# Shaping a nanobody against the AseR repressor

The site on AseR, an HTH-type transcriptional repressor from Paenibacillaceae, posed a mixed chemical problem. A binder had to cover a largely hydrophobic N-terminal helix while accommodating nearby acidic and basic side chains and the backbone of neighbouring loops.

Target sequence: METTDMIQMMVLADLFKLLGDKTRLTIMALLQVQSLCVRDLVEILQASQPSVSQHLAKLKGQGLVKEERRGAWVFYSLNNEAAPVMKIILEHLPDVKPLVEKQQRVTLSS

Starting nanobody: QVQLQESGGGLVQAGGSLRLSCTTSGLDFSNYVLSWFRQAPGEEREFVGAINGFSGSIDYADSVKGRFTISRDNAKNTFYLQMNSLKTEDTAVYYCAAVSLRFALGGNPKEYWGQGTQVTVSS

Folding the sequences together gives this model.
């Protein structure tokens, strides 16, 4: 094994541990559809805001998502510069577009 | 610009201890894997251990497990290799490195290396 191969194995193992969580995989699938704020994710996931925020912080720390402040709101999106292996994983996630579209109709109504 | 500099190398008797430091500038530890490598004369560079700067996960080569410990001080931009129960086989030039997390899995990784510090373990 080359000298940097051990580092690459460590990072890959950490990535799979990060993604070995149903909630974080679901967040990745939702953000594949479009950028979303924390409130949208809380309502779609039916989870607490502290829990969703903790998951987002873990994803952001590994470079899988990025945040953008839009006025008083913070939006999350996929990091398009994330590791190429993420593109393969994302292709195998369930299509959650209907959940995002339903939430966006609720957001516009409120 | 990113810079890494090792210190703390030297001559030590077998069974002794030594602590290496890697002082960094221009990098945020949370974006990197912070690592130690070593190279003895006539041999390939060998992985010693690493800490994922974000997750805190630590891994060591089997040859040093239980004897070497990696730690860090984010406030001082410094990470360490504590080497205990040293053996003559540990004699090498030790290098610190920082490898970008963002690109480690298939992108063009950014790697930054120190210049190395000699550790010599005498019998």
């Amino acid at each position: 094994m080359e000298t940097t191969d051990m580092i690459q194995m460590m990072v890959l193992a950490d990535l799979f541990k990060l993604l070995g969580d149903k909630t974080r995989l679901t967040i990745m699938a939702l953000l594949q559809v479009q950028s979303l704020c924390v409130r949208d994710l809380v309502e779609i996931l039916q989870a607490s805001q502290p829990s969703v925020s903790q998951h987002l912080a873990k994803l952001k720390g590994q470079g899988l998502v990025k945040e953008e402040r839009r006025g008083a709101w913070v939006f999350y999106s996929l990091n398009n510069e994330a590791a190429p292996v993420m593109k393969i994983i994302l292709e195998h996630l369930p299509d959650v577009k209907p959940l995002v579209e339903k939430q966006q109709r609720v957001t516009l109504s409120s | 610009q990113v810079q890494l500099q090792e210190s703390g190398g030297g001559l030590v008797q077998a069974g002794g201890s030594l602590r290496l430091s890697c002082t960094t500038s221009g990098l945020d530890f949370s974006n990197y894997v912070l690592s130690w490598f070593r190279q003895a004369p006539g041999e390939e560079r060998e992985f010693v251990g690493a800490i994922n700067g974000f997750s805190g996960s630590i891994d060591y080569a089997d040859s040093v497990k239980g004897r070497f410990t990696i730690s860090r001080d984010n406030a001082k931009n410094t990470f360490y290799l504590q080497m205990n129960s040293l053996k003559t086989e540990d004699t090498a030039v030790y290098y610190c490195a920082a490898v970008s997390l963002r690109f480690a899995l298939g992108g063009n990784p950014k790697e930054y290396w120190g210049q190395g510090t000699q550790v010599t373990v005498s019998s």

All structures and binding outcomes here were predictions from computer-built interfaces, not measurements. Numbering runs sequentially along each chain, with no antibody scheme. Each step altered two binder residues and was compared with the reference, the best design up to that point.

## 1. S55A and E111F

In CDR2, S55 hydrogen-bonded to target D14, while E111 in CDR3 only grazed target T4. Checked in silico, the pair looked like an upgrade and became the reference. A55 gave up the hydrogen bond, but F111 packed against target T4 and I7, and binder F103 reached target E81. An aromatic ring probably suited this nonpolar patch better than a carboxylate.

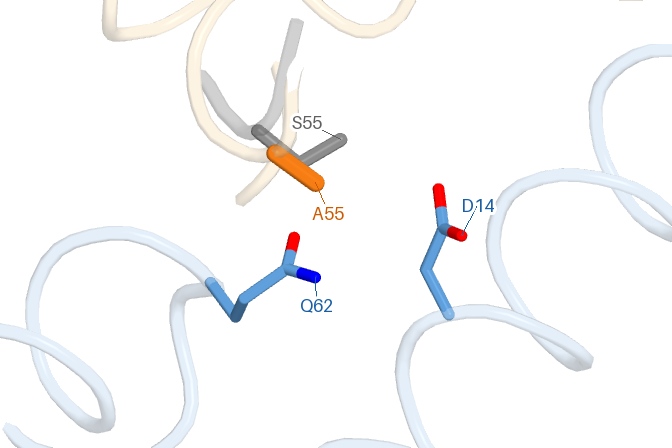
S55A beside target D14 and Q62, with the old side chain gray, the new one orange and target residues blue. Here and below, any dashes link polar atoms that lie close in one sampled model; the discussion ignores those that don't recur across predictions.

## 2. L105F and F111Q

Both changes fell in CDR3, where L105 lay against target Q8, V11, L12 and A83, and F111 covered target T4 and I7. The variant was predicted to grip worse and was dropped. It had no reliable modelled pose, though either a bulkier 105 or a polar 111 could have disturbed the hydrophobic packing.

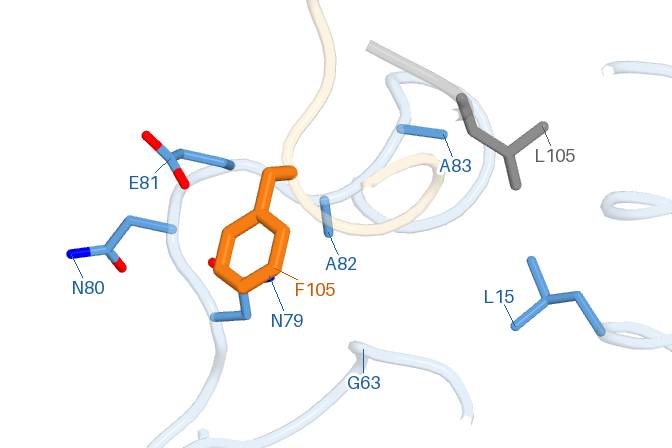
L105F, laid onto the reference pose, with target L15, G63 and N79 to A83.

## 3. R102Y and A104F

In CDR3, R102 formed a salt bridge with target E81 near the like-charged target K66, and A104 touched target V11. The changes were predicted to make the binder less potent and were not kept. Y102 rested on target G63 without the salt bridge, F104 only brushed target A83, and binder L105 lost target Q8 and V11. Two new rings may have pushed the loop off the helix.

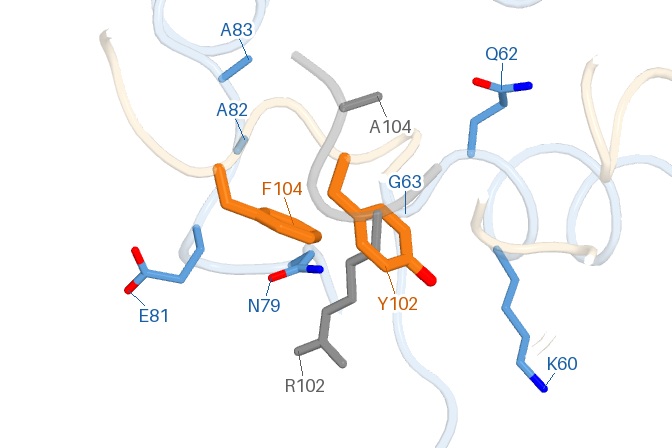
R102Y and A104F among target residues including G63, E81 and A83.

## 4. S100R and L101I

S100 in CDR3 had no consistent target contact, and its neighbour L101 packed on target V11. Predicted affinity turned out higher, and both changes were carried forward. I101 now lay against target Q62, while R100 still had no lasting partner. The branched isoleucine may have fitted better there, but the contacts did not clearly explain the gain.

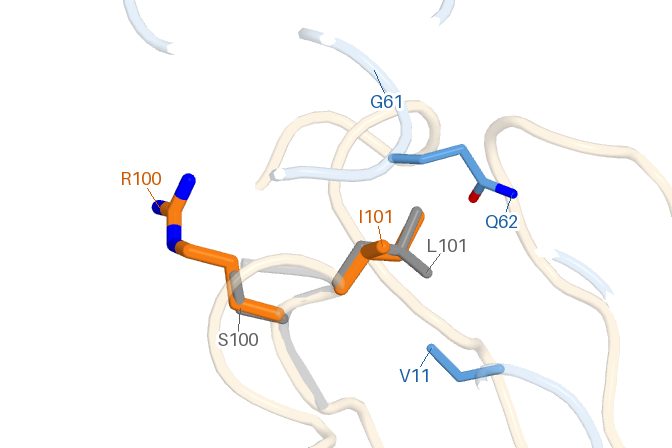
L101I and S100R with target V11, G61 and Q62.

## 5. P109Y and F111Y

In CDR3, P109 skimmed target Q8 and F111 packed on target T4 and I7. Modelled association seemed to deteriorate, so the reference stood. Y109 hydrogen-bonded to target T4 and Q8, and Y111 kept the old packing, but binder F37 lost target T4. The new bonds may not have repaid the loss of proline's rigidity or the cost of shielding hydroxyls from water.

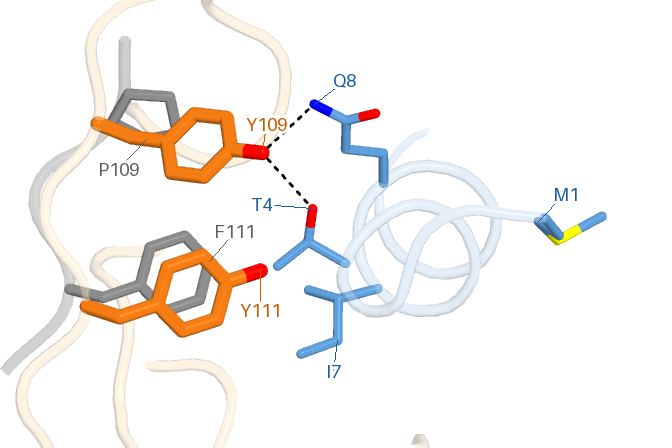
F111Y and P109Y with target M1, T4, I7 and Q8.

## 6. S35R and F54L

S35 in CDR1 made marginal contact with target I7, and F54 in CDR2 rested on target K58, G61 and Q62. In silico, this looked like a large downgrade, and it was discarded. No dependable pose emerged. A long, charged arginine beside hydrophobic I7 was a plausible cause, although F54L could not be cleared.

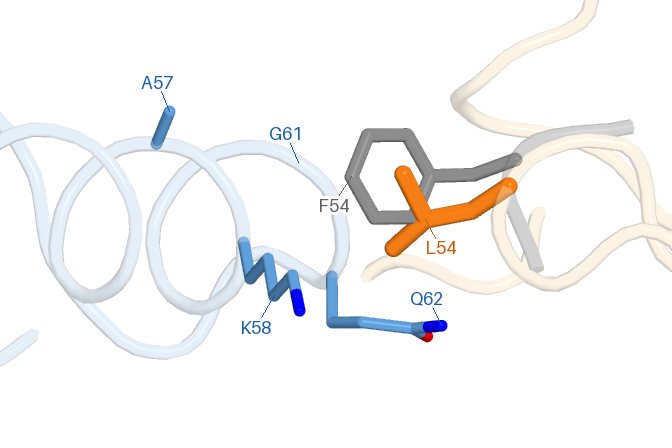
F54L with target A57, K58, G61 and Q62.

## 7. A55K and R102Y

A55 in CDR2 sat against target D14, and R102 in CDR3 paired with target E81. This binder was predicted to grip far worse and was set aside. Its placement on the target was uncertain. Tyrosine could not preserve the salt bridge, and lysine may have been too long for alanine's place despite the nearby acid.

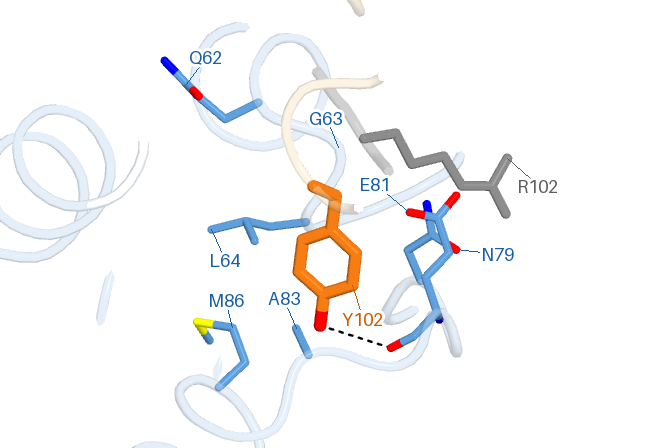
R102Y among target residues including Q62, G63, L64 and E81.

## 8. S57A and L105T

S57 in CDR2 hydrogen-bonded to target D14, and L105 in CDR3 packed on target Q8, V11, L12 and A83. The changes were expected to leave the binder far less potent and were rejected. Without a trustworthy pose, the reason remained an inference: alanine removed a hydroxyl that served D14, and threonine offered less hydrophobic surface than leucine.

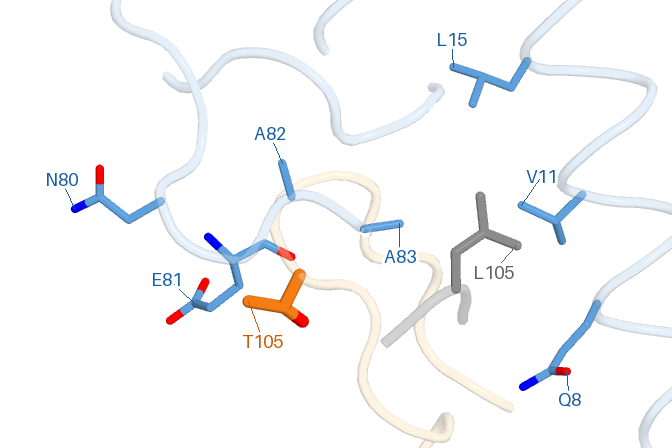
L105T, laid onto the reference pose, with target residues including Q8, V11, L15 and A83.

## 9. I58S and A104N

Binder I58 in CDR2 barely reached target M10, while A104 in CDR3 packed on target V11. Computed affinity came out much lower, leaving the reference in place. The model settled on no convincing pose. A polar amide may have been a poor neighbour for V11, or isoleucine may have been supporting the binder's own fold.

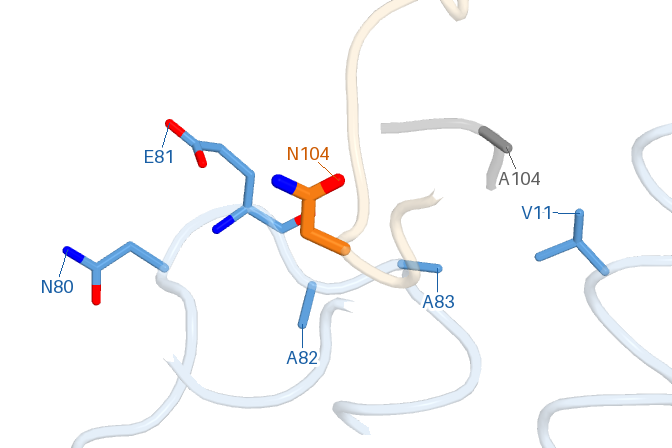
A104N, laid onto the reference pose, with target V11 and N80 to A83.

## 10. F54A and G106Y

F54 in CDR2 covered target K58, G61 and Q62, whereas G106 in CDR3 just grazed target Q8. Predicted association seemed to improve, and the variant became the reference. A54 kept a smaller contact, on target G61. Y106 packed along target E81, A82 and A83 and hydrogen-bonded to the backbone of E81 and A82, while its own backbone bonded to target Q8. Tyrosine's ring and hydroxyl plausibly suited this loop, though neither change was tried alone.

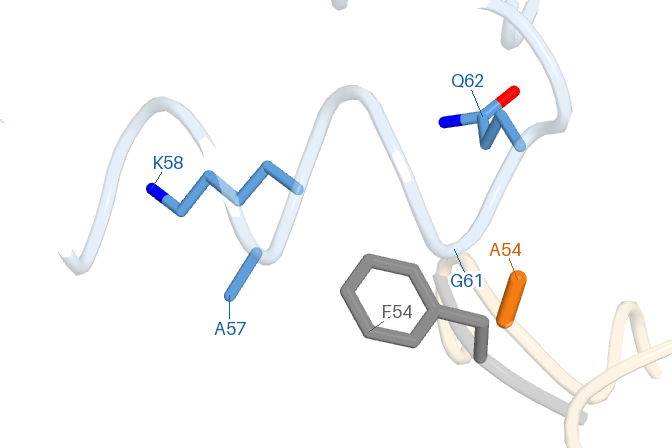
F54A with target A57, K58, G61 and Q62.

## 11. A50F and L105I

A50 in CDR2 touched target M10, and L105 in CDR3 spanned target Q8, V11, L12 and A83. The computational check suggested a downgrade, and neither change was kept. F50 spread over target M6, I7 and M10, but binder F37 lost target T4 and I7, and binder F47 lost I7. I105 held target V11 and L12 and made a backbone hydrogen bond to Q8, but missed A83. The added ring may have displaced existing framework packing.

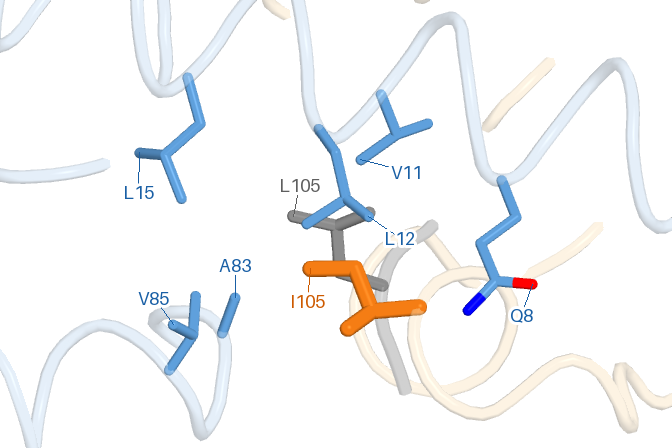
L105I with target Q8, V11, L12, L15, A83 and V85.

## 12. S30G and S35Q

In CDR1, S30 lightly touched target G61 and S35 lightly touched target I7. The modelled grip was worse, so the reference stayed. G30 made the same faint contact. Q35 packed on I7, but binder F37 lost target T4 and I7, and binder F111 lost T4. As with arginine earlier, a longer side chain at 35 may have crowded the helix.

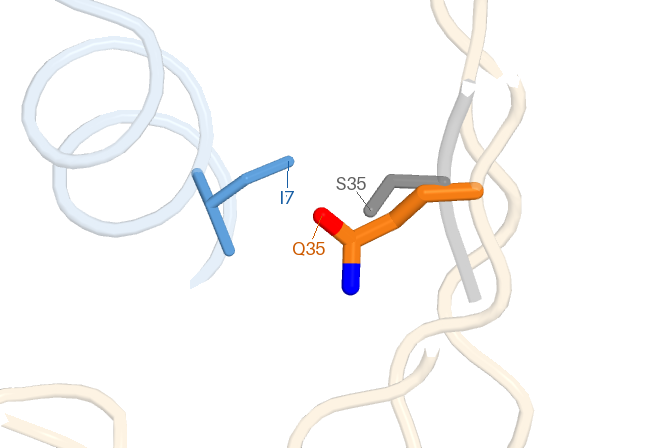
S35Q beside target I7.

## 13. N31R and R102M

N31 in CDR1 hardly touched target G61, while R102 in CDR3 packed on target N79 and E81 and formed a salt bridge with the latter. The changes were predicted to make the binder more potent, and both entered the reference. R31 packed on target K60 and hydrogen-bonded to its backbone despite their like charges. M102 settled against target G63, L64 and A82. The salt bridge at 102 was thus dispensable here, and flexible methionine may have fitted where tyrosine had not.

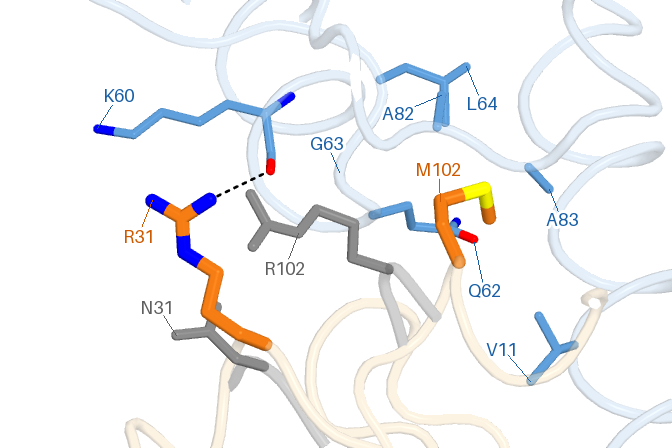
R102M and N31R among target residues including K60, G63, L64 and A82.

## 14. V33A and S57K

V33 in CDR1 packed on target I7, and S57 in CDR2 hydrogen-bonded to target D14. Predicted affinity fell sharply, and the variant was dropped. A33 only skimmed target I7 and V11. K57 lost the bond to D14 and sat near the positively charged target K17. Thinner packing and charge repulsion probably both contributed.

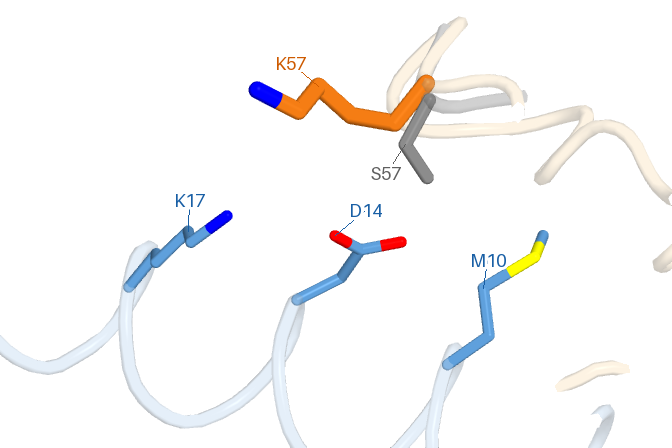
S57K with target M10, D14 and K17.

## 15. A55K and F103Y

A55 in CDR2 lay against target D14, and F103 in CDR3 against target E81. Association seemed to weaken in the model, and the reference was retained. Y103 added a hydrogen bond to E81, but K55 found no stable partner, and binder F37 lost target T4. Lysine had now appeared at 55 in two losing designs, suggesting that it could not exploit D14 from there.

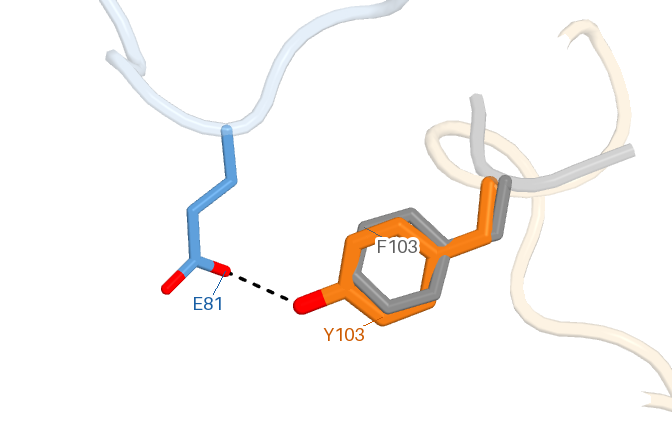
F103Y beside target E81.

## 16. R31D and F111T

R31 in CDR1 packed on target K60 and bonded to its backbone, and F111 in CDR3 covered target T4 and I7. In silico, the pair looked like a downgrade and was not adopted. D31 made no persistent contact, and T111 only brushed T4. Aspartate's charge complemented K60, but it probably lacked arginine's reach, just as threonine lacked the ring's breadth.

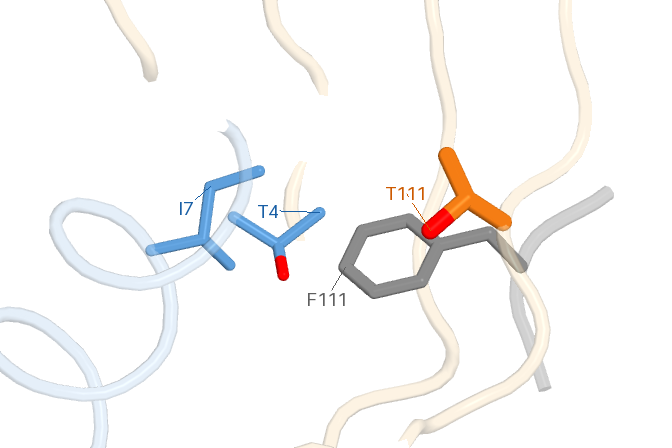
F111T with target T4 and I7.

## 17. L105Y and Y106F

In CDR3, L105 packed on target Q8, V11, L12 and A83. Y106 bonded to the backbone of target E81 and A82 and lay along target A82 to P84. The variant was predicted to grip less well and was discarded. Y105 reached target L15 and the backbone of Q62 but left L12, while binder M102 lost target L64 and A82. F106 kept target A83 and P84 without the hydrogen bonds. The missing hydroxyl and crowding at 105 were both plausible causes.

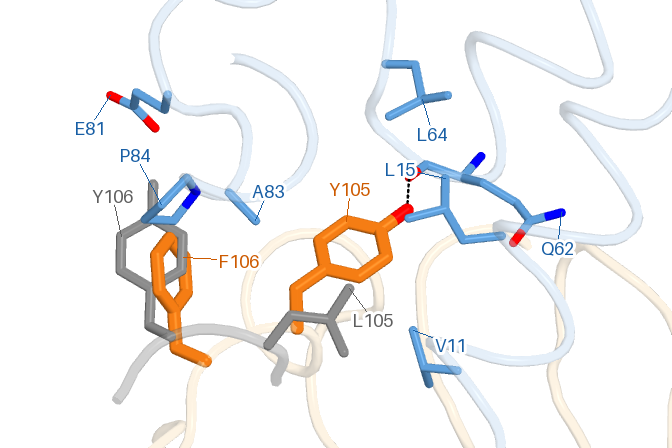
L105Y and Y106F among target residues including V11, L15, Q62, E81, A83 and P84.

## 18. V33S and F111L

V33 in CDR1 and F111 in CDR3 both packed on target I7, and F111 also on target T4. The changes were expected to make the binder much less potent and were not kept. S33 only grazed target I7 and V11, and L111 held T4 alone. Loosening two contacts on the same isoleucine likely explained the drop.

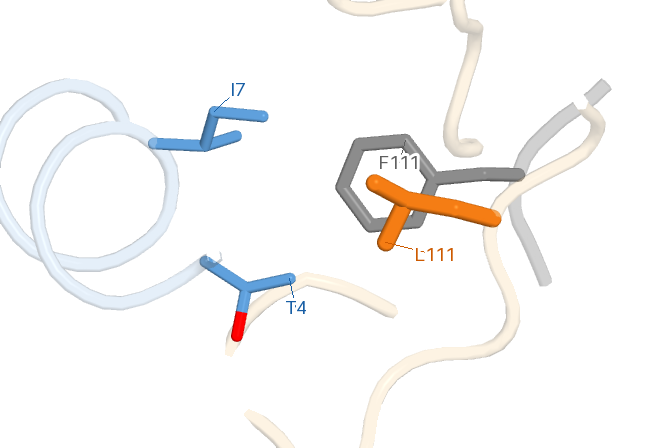
F111L with target T4 and I7.

## What the target wanted

The best design came from step 13 and carried N31R, F54A, S55A, S100R, L101I, R102M, G106Y and E111F. It was predicted to bind far better than the starting nanobody, with moderate confidence in the modelled interface.

Final sequence: QVQLQESGGGLVQAGGSLRLSCTTSGLDFSRYVLSWFRQAPGEEREFVGAINGAAGSIDYADSVKGRFTISRDNAKNTFYLQMNSLKTEDTAVYYCAAVRIMFALYGNPKFYWGQGTQVTVSS

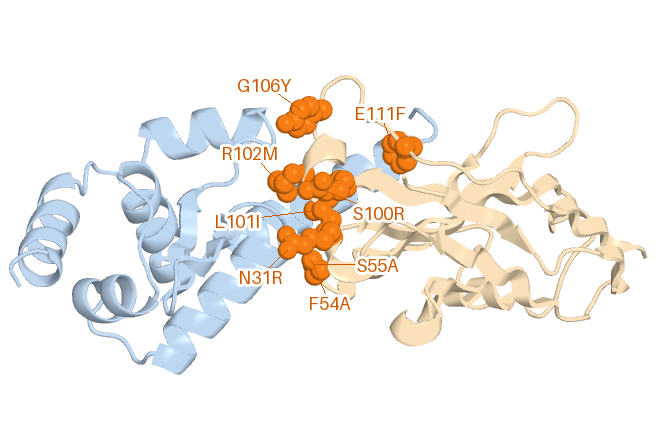
The final complex, with the target pale blue, the binder pale orange and side chains that differ from the start as orange spheres.

The predictions favored hydrophobic cover of the target's first helix. Binder V33, F37, F47 and F111 surrounded target I7, while binder A50 met target M10 and binder A104 and L105 met target V11. Every design that replaced V33, A104, L105 or F111 fared worse, though changes always came in pairs, so individual credit remained uncertain.

Around that core, the predictions favored well-placed hydrogen bonds: binder N52 and S57 to target D14, binder R31 to the backbone of target K60, and binder Y106 to the backbone of target E81 and A82. Flexible, nonpolar M102 suited target G63, L64 and A82, and in the final model binder R100 supplied the salt bridge to target E81.

The predictions disfavored enlarging binder positions 35, 50 and 104, tyrosine at 102, and lysine at 55 or 57. An opposite charge nearby did not guarantee a partner, and new contacts tended not to pay when framework F37 lost its hold on the helix.